# Reshaping a minibinder for a DUF4476 domain-containing protein

The target is a DUF4476 domain-containing protein from Bacteroidota.

Target sequence: MKKTILTFLIIILNLNLSFSQTKSEIDSLLNGISETENSKEITKSEQAKKIIAFGENSLTTLAEFFTDSTETKVKSECQERNLTKGEIAIIMADQIEFMPYGTLTGIQNCLLTFCKNNPNLVEYYFWAIKRDGVQNFQKKYIDWLKSDEHKKYTPLFVRKTEKEIEKQEKKKARKEKREKRRAEKNK

Starting binder sequence: DERKRFKLYLEAFRKAKKKVRKYRAAGDTDSPESVKVFDKMMYLFHELSKISADRPDLDEKLQKVVKS

Computed backbone of the complex, before any changes:
């Protein structure tokens, strides 16, 4: 009983400590990512992997950095310039949970062959984000995170496809079980 | 498995891309329906890209659909 209570308290304390240091740690990790030479490589860095591992619970905190205009040494071939720390934060948020670009920017073109060697599709929209104001994008993103639409974000087709695959695997397993039982009976 | 998932998602991506082109050709790029199909197309492309990142045979199939 005392070991179980102590273990539970340790788990709760660790969760609270993680939340309380998330902003400071995210800031440090973004500074580390800012040392990356090319934007196409930022998701491979250990700092980026750490931010991604924080998951959806860190998105509101990460979004606080979107407005940081500090220029970094991270070059973007897509943008033909260096990215800001805020733009790196936008890329990292998109990596944690893919953004609905049409909903957030109102822009419905993306040349899928444009910048095809860069995994950061959101860079295509940085012109629209800059045009309309990064504070406006930040607000739209935070509002989206709180929305019912975000709670239902996985596209309906993806959910239906996963259901159909599961159903077919169950049917196949039942058929194989029946055939195996028939073979045993006829021996 | 991920290869069977990739095949089904690739077909869905092809269909979504066709719908996006149809809306664009009709001059409809601001209706809720056109925004939803565009976001669906981009979501599927992102998911496919994750599966194909270290699988050159799958990436080739994805790029064929992108170019079509």
């Amino acid at each position: 009983m005392k070991k179980t209570i102590l273990t539970f308290l340790i788990i709760i304390l660790n969760l609270n400590l993680s939340f309380s240091q998330t902003k400071s740690e995210i800031d440090s990790l973004l500074n580390g990512i800012s040392e990356t030479e090319n934007s196409k490589e930022i998701t491979k860095s250990e700092q980026a992997k750490k931010i991604i591992a924080f998951g959806e619970n860190s998105l509101t905190t990460l979004a606080e950095f979107f407005t940081d205009s500090t220029e970094t040494k991270v070059k973007s071939e897509c943008q033909e310039r260096n990215l800001t720390k805020g733009e790196i934060a936008i890329i990292m948020a998109d990596q944690i949970e893919f953004m609905p670009y049409g909903t957030l920017t109102g822009i419905q073109n993306c040349l899928l062959t444009f910048c095809k060697n860069n995994p950061n599709l959101v860079e295509y929209y940085f012109w629209a984000i800059k045009r309309d104001g990064v504070q406006n994008f930040q607000k739209k993103y935070i509002d989206w995170l709180k929305s019912d639409e975000h709670k239902k974000y996985t596209p309906l087709f993806v959910r239906k496809t996963e259901k159909e695959i599961e159903k077919q695997e169950k049917k196949k397993a039942r058929k194989e079980k029946r055939e195996k039982r028939r073979a045993e009976k006829n021996k | 498995d991920e290869r069977k998932r990739f095949k089904l998602y690739l077909e869905a991506f092809r269909k979504a891309k066709k719908k996006v082109r149809k809306y664009r050709a009709a001059g409809d790029t601001d209706s809720p329906e056109s925004v939803k199909v565009f976001d669906k197309m981009m979501y599927l492309f992102h998911e496919l890209s994750k599966i194909s990142a270290d699988r050159p045979d799958l990436d080739e199939k994805l790029q064929k659909v992108v170019k079509s």

All structures and effects described here come from computation, and none was measured in an experiment.

## Variant 1

Phe38Asn + Met42Phe + Tyr43Val comes out far behind in the prediction against the starting design, which serves as the reference until a variant surpasses it. All three positions lie in binder helix 2. In the reference, Phe38 rests against target Gly102, Gln108 and Cys110, while binder Met42 and Tyr43 cover nonpolar surface around target Phe98. The variant cannot be placed reliably on the target, so its contacts are unknown.

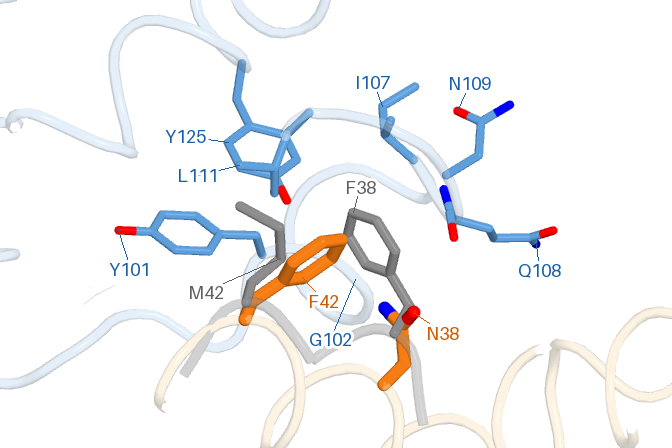
Met42Phe and Phe38Asn, with old side chains in gray and new ones in orange, near target residues in blue, including Tyr101, Gly102 and Gln108. Each close-up shows one of several predicted models, with close polar atoms joined by dashes; the text follows the consensus of the predictions, so the two can differ.

## Variant 2

With Ser34Thr + Val35Leu + Phe38Gln, predicted binding is much weaker. In helix 2 of the reference, Ser34 hydrogen-bonds to target Gln108, and Val35 lies against target Gly102 and Thr103. Again no dependable binding arrangement emerges. Both variants so far put a polar amide in place of the binder's Phe38 ring, which suggests that the ring matters, though neither tests it alone.

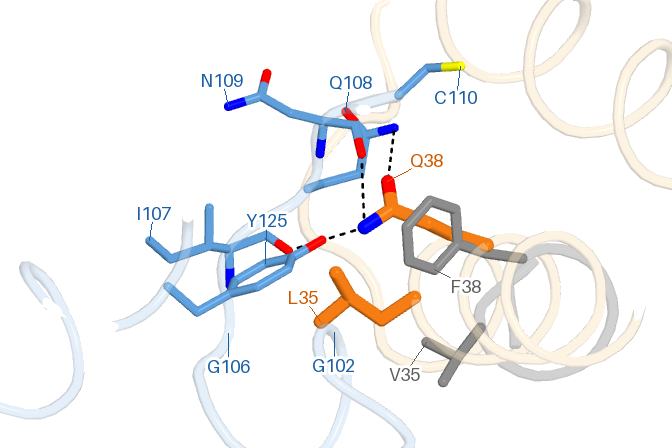
Phe38Gln and Val35Leu beside target Gly102, Ile107, Gln108 and Cys110.

## Variant 3

Asp39Leu + Phe45Ala + His46Trp, all in helix 2, is far inferior by the score. Binder Asp39 hydrogen-bonds to the backbone of target Tyr101, Gly102 and Thr103, and to the Thr103 side chain. Leucine cannot form such bonds and finds no lasting partner. The binder docks differently, with its Ala45 against target Phe8 and its Trp46 against target Thr4, Ile5 and Phe8.

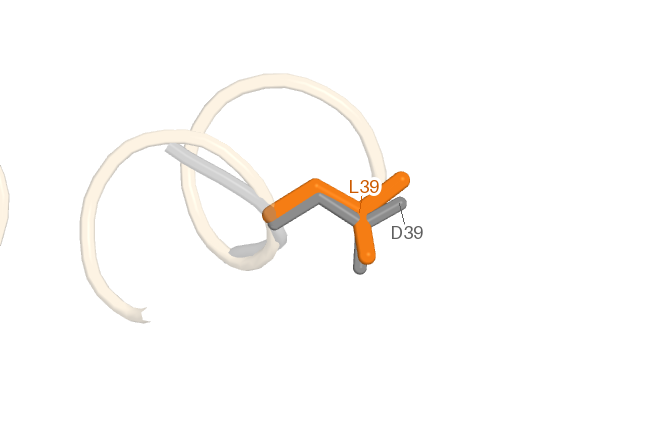
Asp39Leu, with the old binder laid onto the new pose and no target residue near enough to draw.

## Variant 4

Arg24His + His46Ser comes out ahead in the prediction and becomes the reference. In binder helix 1, Arg24 hydrogen-bonds to the backbone of target Gln108, whereas the new histidine both hydrogen-bonds to that residue and rests against it. In helix 2, the smaller Ser46 keeps the contact with target Phe98. A closer fit at the glutamine may explain the gain, but either replacement could contribute.

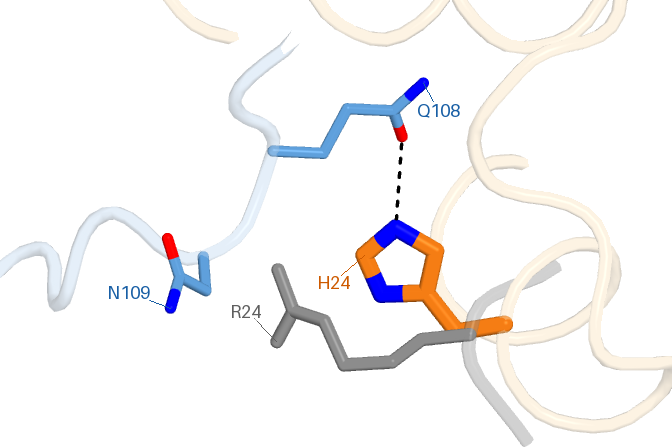
Arg24His next to target Gln108 and Asn109.

## Variant 5

The predicted effect of Leu8Phe + Thr29Val + Leu44Val is roughly neutral, and the reference stays. In binder helix 1, Phe8 retains target Ile165 and also reaches Lys160 and Gln168, with no net benefit. Binder loop position 29 bonds to target Gln108 through its backbone, so valine preserves that link. In helix 2, Val44 meets target Phe157 just as leucine does.

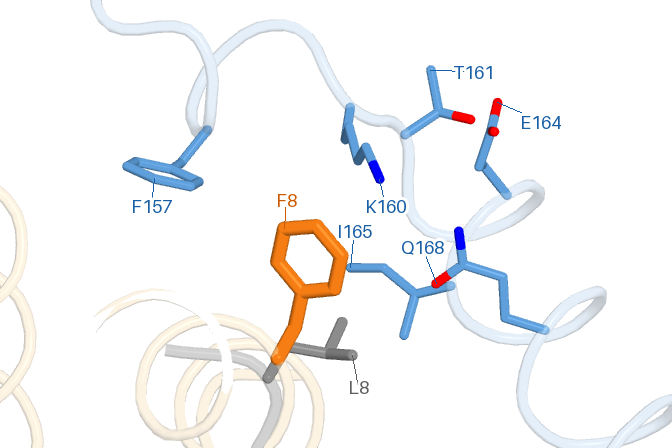
Leu8Phe among target Lys160, Thr161, Ile165 and Gln168.

## Variant 6

Lys4Leu + Lys36Arg + Tyr43Phe gives stronger predicted binding, and all three replacements carry forward. In helix 1, binder position 4 trades a salt bridge with target Glu169 for packing against Gln168. In helix 2, Arg36 leans on target Leu156, where lysine only grazes Glu149. Binder Phe43 keeps target Phe98 and Phe157 and adds Val158. A ring without a hydroxyl plausibly suits that hydrophobic patch, although its share of the gain is unknown.

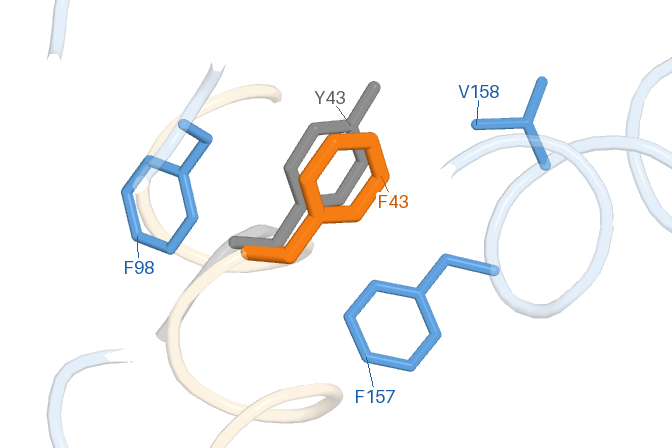
Tyr43Phe with target Phe98, Phe157 and Val158.

## Variant 7

Phe38Glu + Met42Ser + Phe43Met has a strongly negative predicted effect. Binder Glu38 gains a hydrogen bond to the backbone of target Asn109 but leaves Gly102. Serine at 42 gives up methionine's packing against target Phe98, Tyr101 and Leu112, and binder Met43 retains only target Phe98. The binder shifts, breaking hydrogen bonds from its Tyr9 and His24. These central hydrophobic side chains appear to hold the wider interface in register.

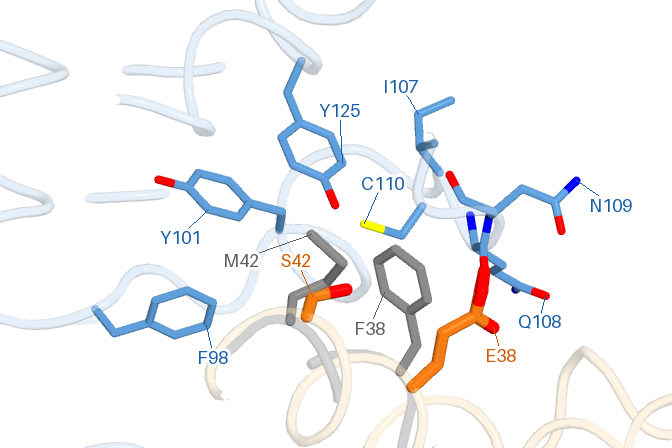
Phe38Glu and Met42Ser near target Phe98, Tyr101, Gln108 and Asn109.

## Variant 8

Predicted binding is weaker for Leu8Val + Lys40Met. Binder position 8 stays on target Ile165 but exchanges Glu164 for Glu169. In helix 2, Met40 keeps lysine's contact with target Phe157 and adds Leu156. The contacts offer no clear explanation, though valine's lower helix propensity is a possible cost.

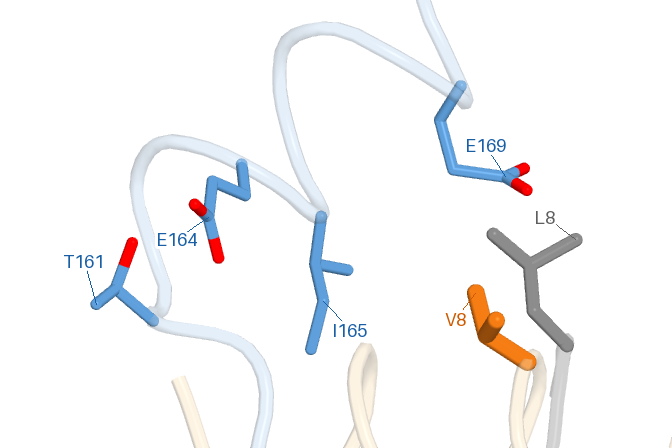
Leu8Val facing target Thr161, Glu164, Ile165 and Glu169.

## Variant 9

Phe45Leu + Asp59Ser falls behind the reference in the prediction. Binder Leu45 touches target Leu112 and Leu121, as phenylalanine does, and Ser59 in helix 3 merely brushes target Asn117. Elsewhere, binder Phe13 and Met42 lose target Leu112, and binder Asp39 loses target Phe157. Looser packing around the edited site may therefore be responsible.

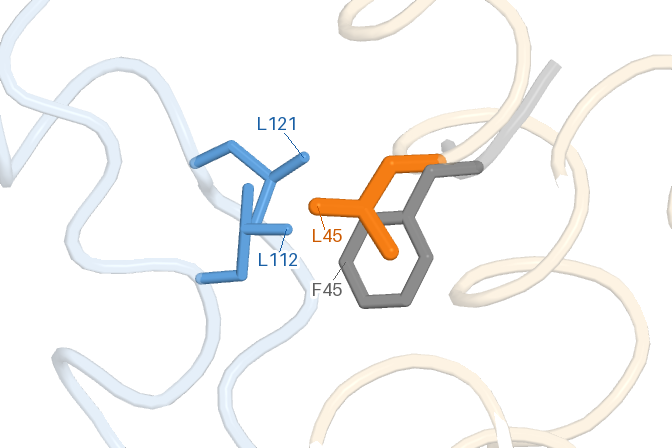
Phe45Leu beside target Leu112 and Leu121.

## Variant 10

Met42Leu + Phe45His is inferior by the score. Binder Leu42 holds on to target Phe98 and Tyr101 but touches Cys110 in place of Leu112. The more polar His45 keeps target Leu112 and loses Leu121. A branched side chain may fit position 42 less well than flexible methionine, or histidine may be a poor partner for the target's leucines.

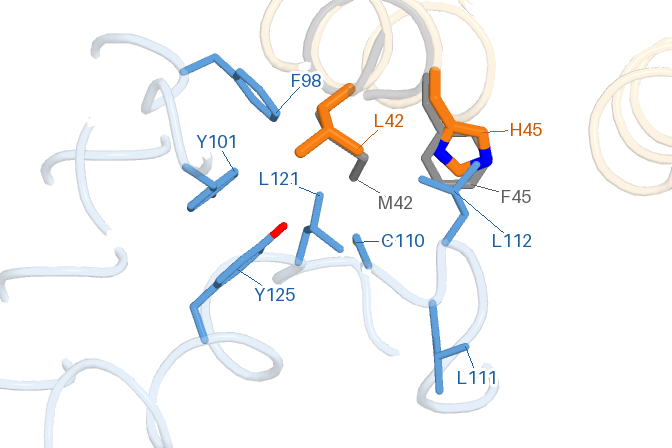
Met42Leu and Phe45His with target Phe98, Tyr101, Cys110, Leu112 and Leu121.

## Variant 11

For Tyr9His + Met42Ile, the predicted effect is negative. In binder helix 1, the shorter His9 still lies against target Thr161 but lacks tyrosine's hydrogen bond to Glu162. Binder Ile42 keeps target Phe98 and Tyr101 while exchanging Leu112 for Leu111. Hydrophobicity alone may not be enough at position 42, though the missing hydrogen bond could equally explain the result.

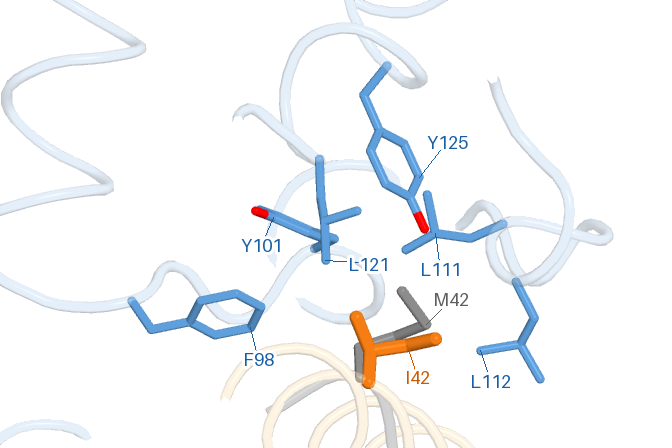
Met42Ile among target Phe98, Tyr101, Leu111 and Leu112.

## Variant 12

Leu44His + Phe45Leu + Glu47Lys, all in helix 2, is superior by the score and becomes the reference. Binder Leu44 has no consistent partner in the outgoing reference, whereas His44 rests on target Thr161 and hydrogen-bonds to it. Binder Leu45 keeps target Leu121 and moves from Leu112 to Phe114. Lys47 of the binder only skims target Glu162, although its charge is complementary.

Phe45Leu also appears in variant 9, which falls behind. Its value may depend on its neighbors, or the other replacements may supply the gain here.

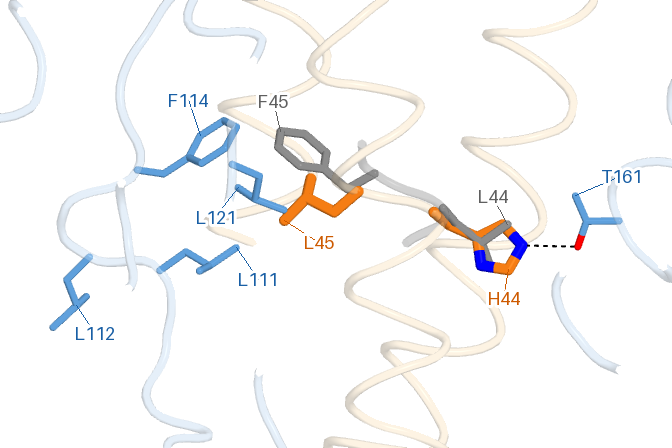
Phe45Leu and Leu44His near target Leu112, Phe114, Leu121 and Thr161.

## Variant 13

Asp1Ala + Asp59Ile + Gln63His weakens predicted binding. Alanine at the binder's N-terminus removes a salt bridge to target Lys172. In helix 3, Ile59 touches target Lys116 as well as Asn117, and His63 retains target Phe114 and Lys116. Some packing appears elsewhere, but binder Arg5 loses its salt bridge to target Glu169, and binder Lys50 its hydrogen bond to the backbone of target Pro119. The lost polar links may outweigh the added packing.

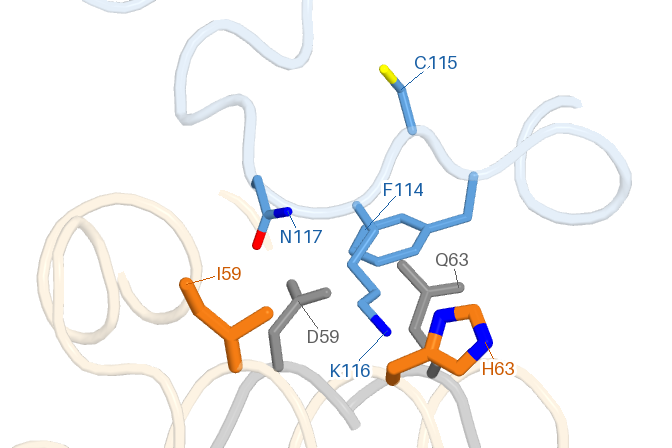
Asp59Ile and Gln63His along target Phe114, Cys115, Lys116 and Asn117.

## Variant 14

Leu45Phe + Ser49Ala comes out behind in the prediction. The restored binder Phe45 returns to target Leu112 and leaves Phe114. A helical turn away, Ala49 loses serine's faint contacts with the target loop around Pro119. Binder Met42 also parts from target Leu121, and the hydrogen bond from binder Lys50 disappears. Leucine may suit this reference better, but the accompanying replacement prevents a firm conclusion.

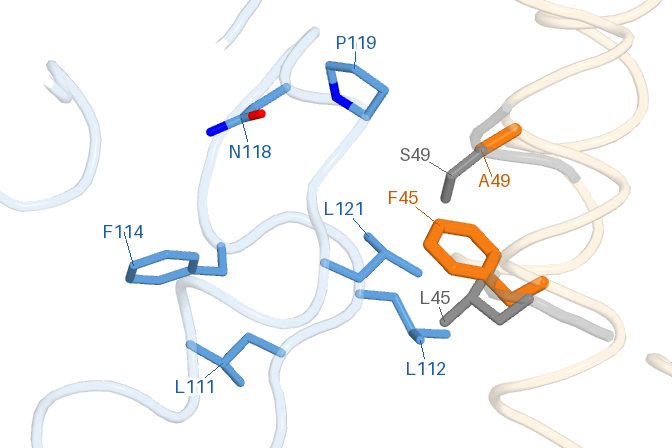
Leu45Phe and Ser49Ala with target Leu112, Phe114, Pro119 and Leu121.

## Variant 15

Predicted binding is far weaker with Phe38Pro + Asp39Leu + Lys50Ile. The prediction yields no trustworthy placement, so only the old contacts offer clues. The binder loses the ring that covers target Gly102 and Gln108, the carboxylate that bonds to target residues 101 to 103, and the lysine that bonds to target Pro119. Proline may also distort helix 2.

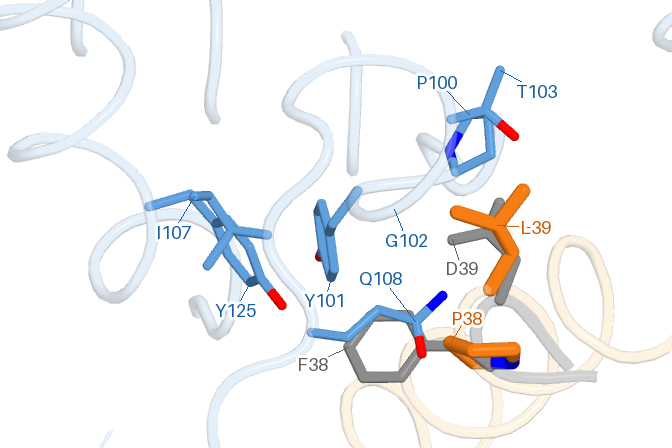
Asp39Leu and Phe38Pro, with the variant laid onto the earlier design's pose, near target Pro100, Tyr101, Gly102, Thr103 and Gln108.

## Variant 16

By the score, Leu45Asp + Asp54Leu + Glu60Phe is inferior to the reference. Binder Asp45 leaves target Phe114 and Leu121 and sits against Leu112, probably an unfavorable setting for a charge. In the binder loop after helix 2, Leu54 forfeits a salt bridge with target Lys44. Position 60 in helix 3 makes no regular target contact with either side chain.

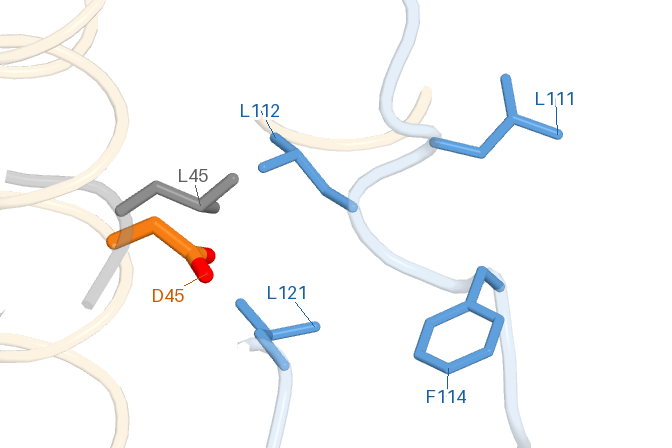
Leu45Asp among target Leu111, Leu112, Phe114 and Leu121.

## Variant 17

The predicted effect of Arg36Lys + Phe43Met + Gln63Glu is negative. In the current reference, binder Arg36 forms a salt bridge with target Glu149 and lies against Tyr153. Lysine keeps neither interaction, despite having the same charge. Binder Glu63 loses target Phe114 and scarcely reaches Lys116. Binder Met43 keeps the ring's partners and adds target Tyr153 and Thr154, so broader contact at one position does not ensure an overall gain.

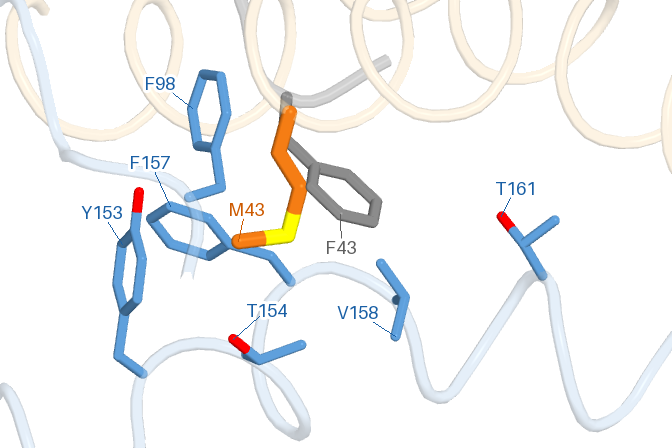
Phe43Met surrounded by target Phe98, Tyr153, Thr154, Phe157 and Val158.

## Variant 18

Lys47Glu + Asp59Glu + Val66Ala finishes about level in the prediction and is not carried forward. In helix 3, the longer Glu59 adds a hydrogen bond to the backbone of target Asn117 and contact with Lys116, while binder Ala66 meets target Leu112. Lost salt bridges from binder Arg5 to target Glu169 and from binder Arg36 to target Glu149 may offset these additions. Restoring binder Glu47 without a net penalty suggests that lysine is not essential there.

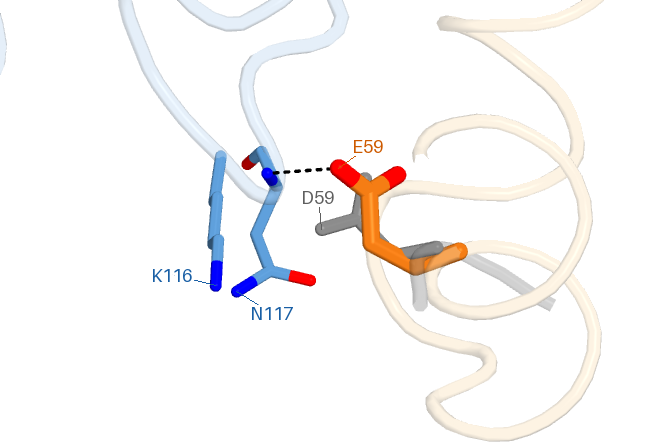
Asp59Glu next to target Lys116 and Asn117.

## The final design

The best design is variant 12, which comes out far ahead of the start in the prediction and has a confidently modelled interface. It carries Lys4Leu + Arg24His + Lys36Arg + Tyr43Phe + Leu44His + Phe45Leu + His46Ser + Glu47Lys.

Final binder sequence: DERLRFKLYLEAFRKAKKKVRKYHAAGDTDSPESVRVFDKMMFHLSKLSKISADRPDLDEKLQKVVKS

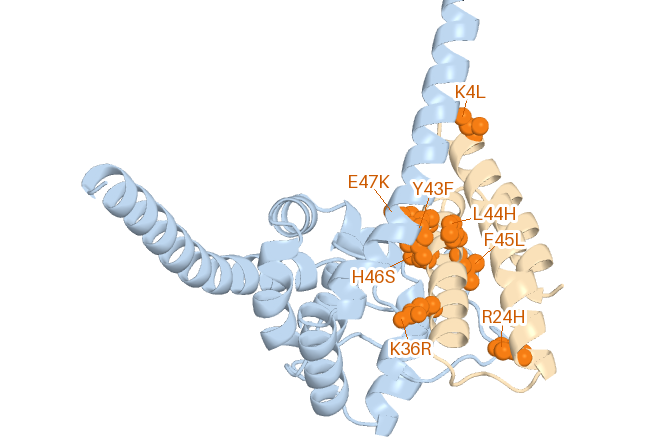
The whole final complex, with the target in pale blue, the binder in pale orange and side chains that differ from the start as orange spheres.

## What this target wants from a binder

Because every variant combines replacements, preferences at single positions are inferences. The predictions favor a hydrophobic center on binder helix 2: phenylalanine at 38 against target Gly102 and Gln108, methionine at 42 against target Phe98 and Tyr101, and phenylalanine at 43 against target Phe98, Phe157 and Val158. Position 45 suits a sizeable nonpolar residue beside target Leu121, with leucine favored in the final setting. Binder Asp39 supplies a polar anchor to the backbone of target residues 101 to 103.

Around this center, the predictions favor matched polar partners. Binder Tyr9, His24, His44 and Lys50 hydrogen-bond to target Glu162, Gln108, Thr161 and Pro119, respectively. Binder Asp1, Arg36 and Asp54 form salt bridges with target Lys172, Glu149 and Lys44, and binder Arg5 with target Glu162 and Glu169.

The predictions argue against polar side chains at binder position 45, substitutes for Met42, and trading salt bridges at the rim for nonpolar residues that find no partner. Above all, they favor keeping binder Phe38 and Asp39, since every variant that falls far behind replaces at least one of them.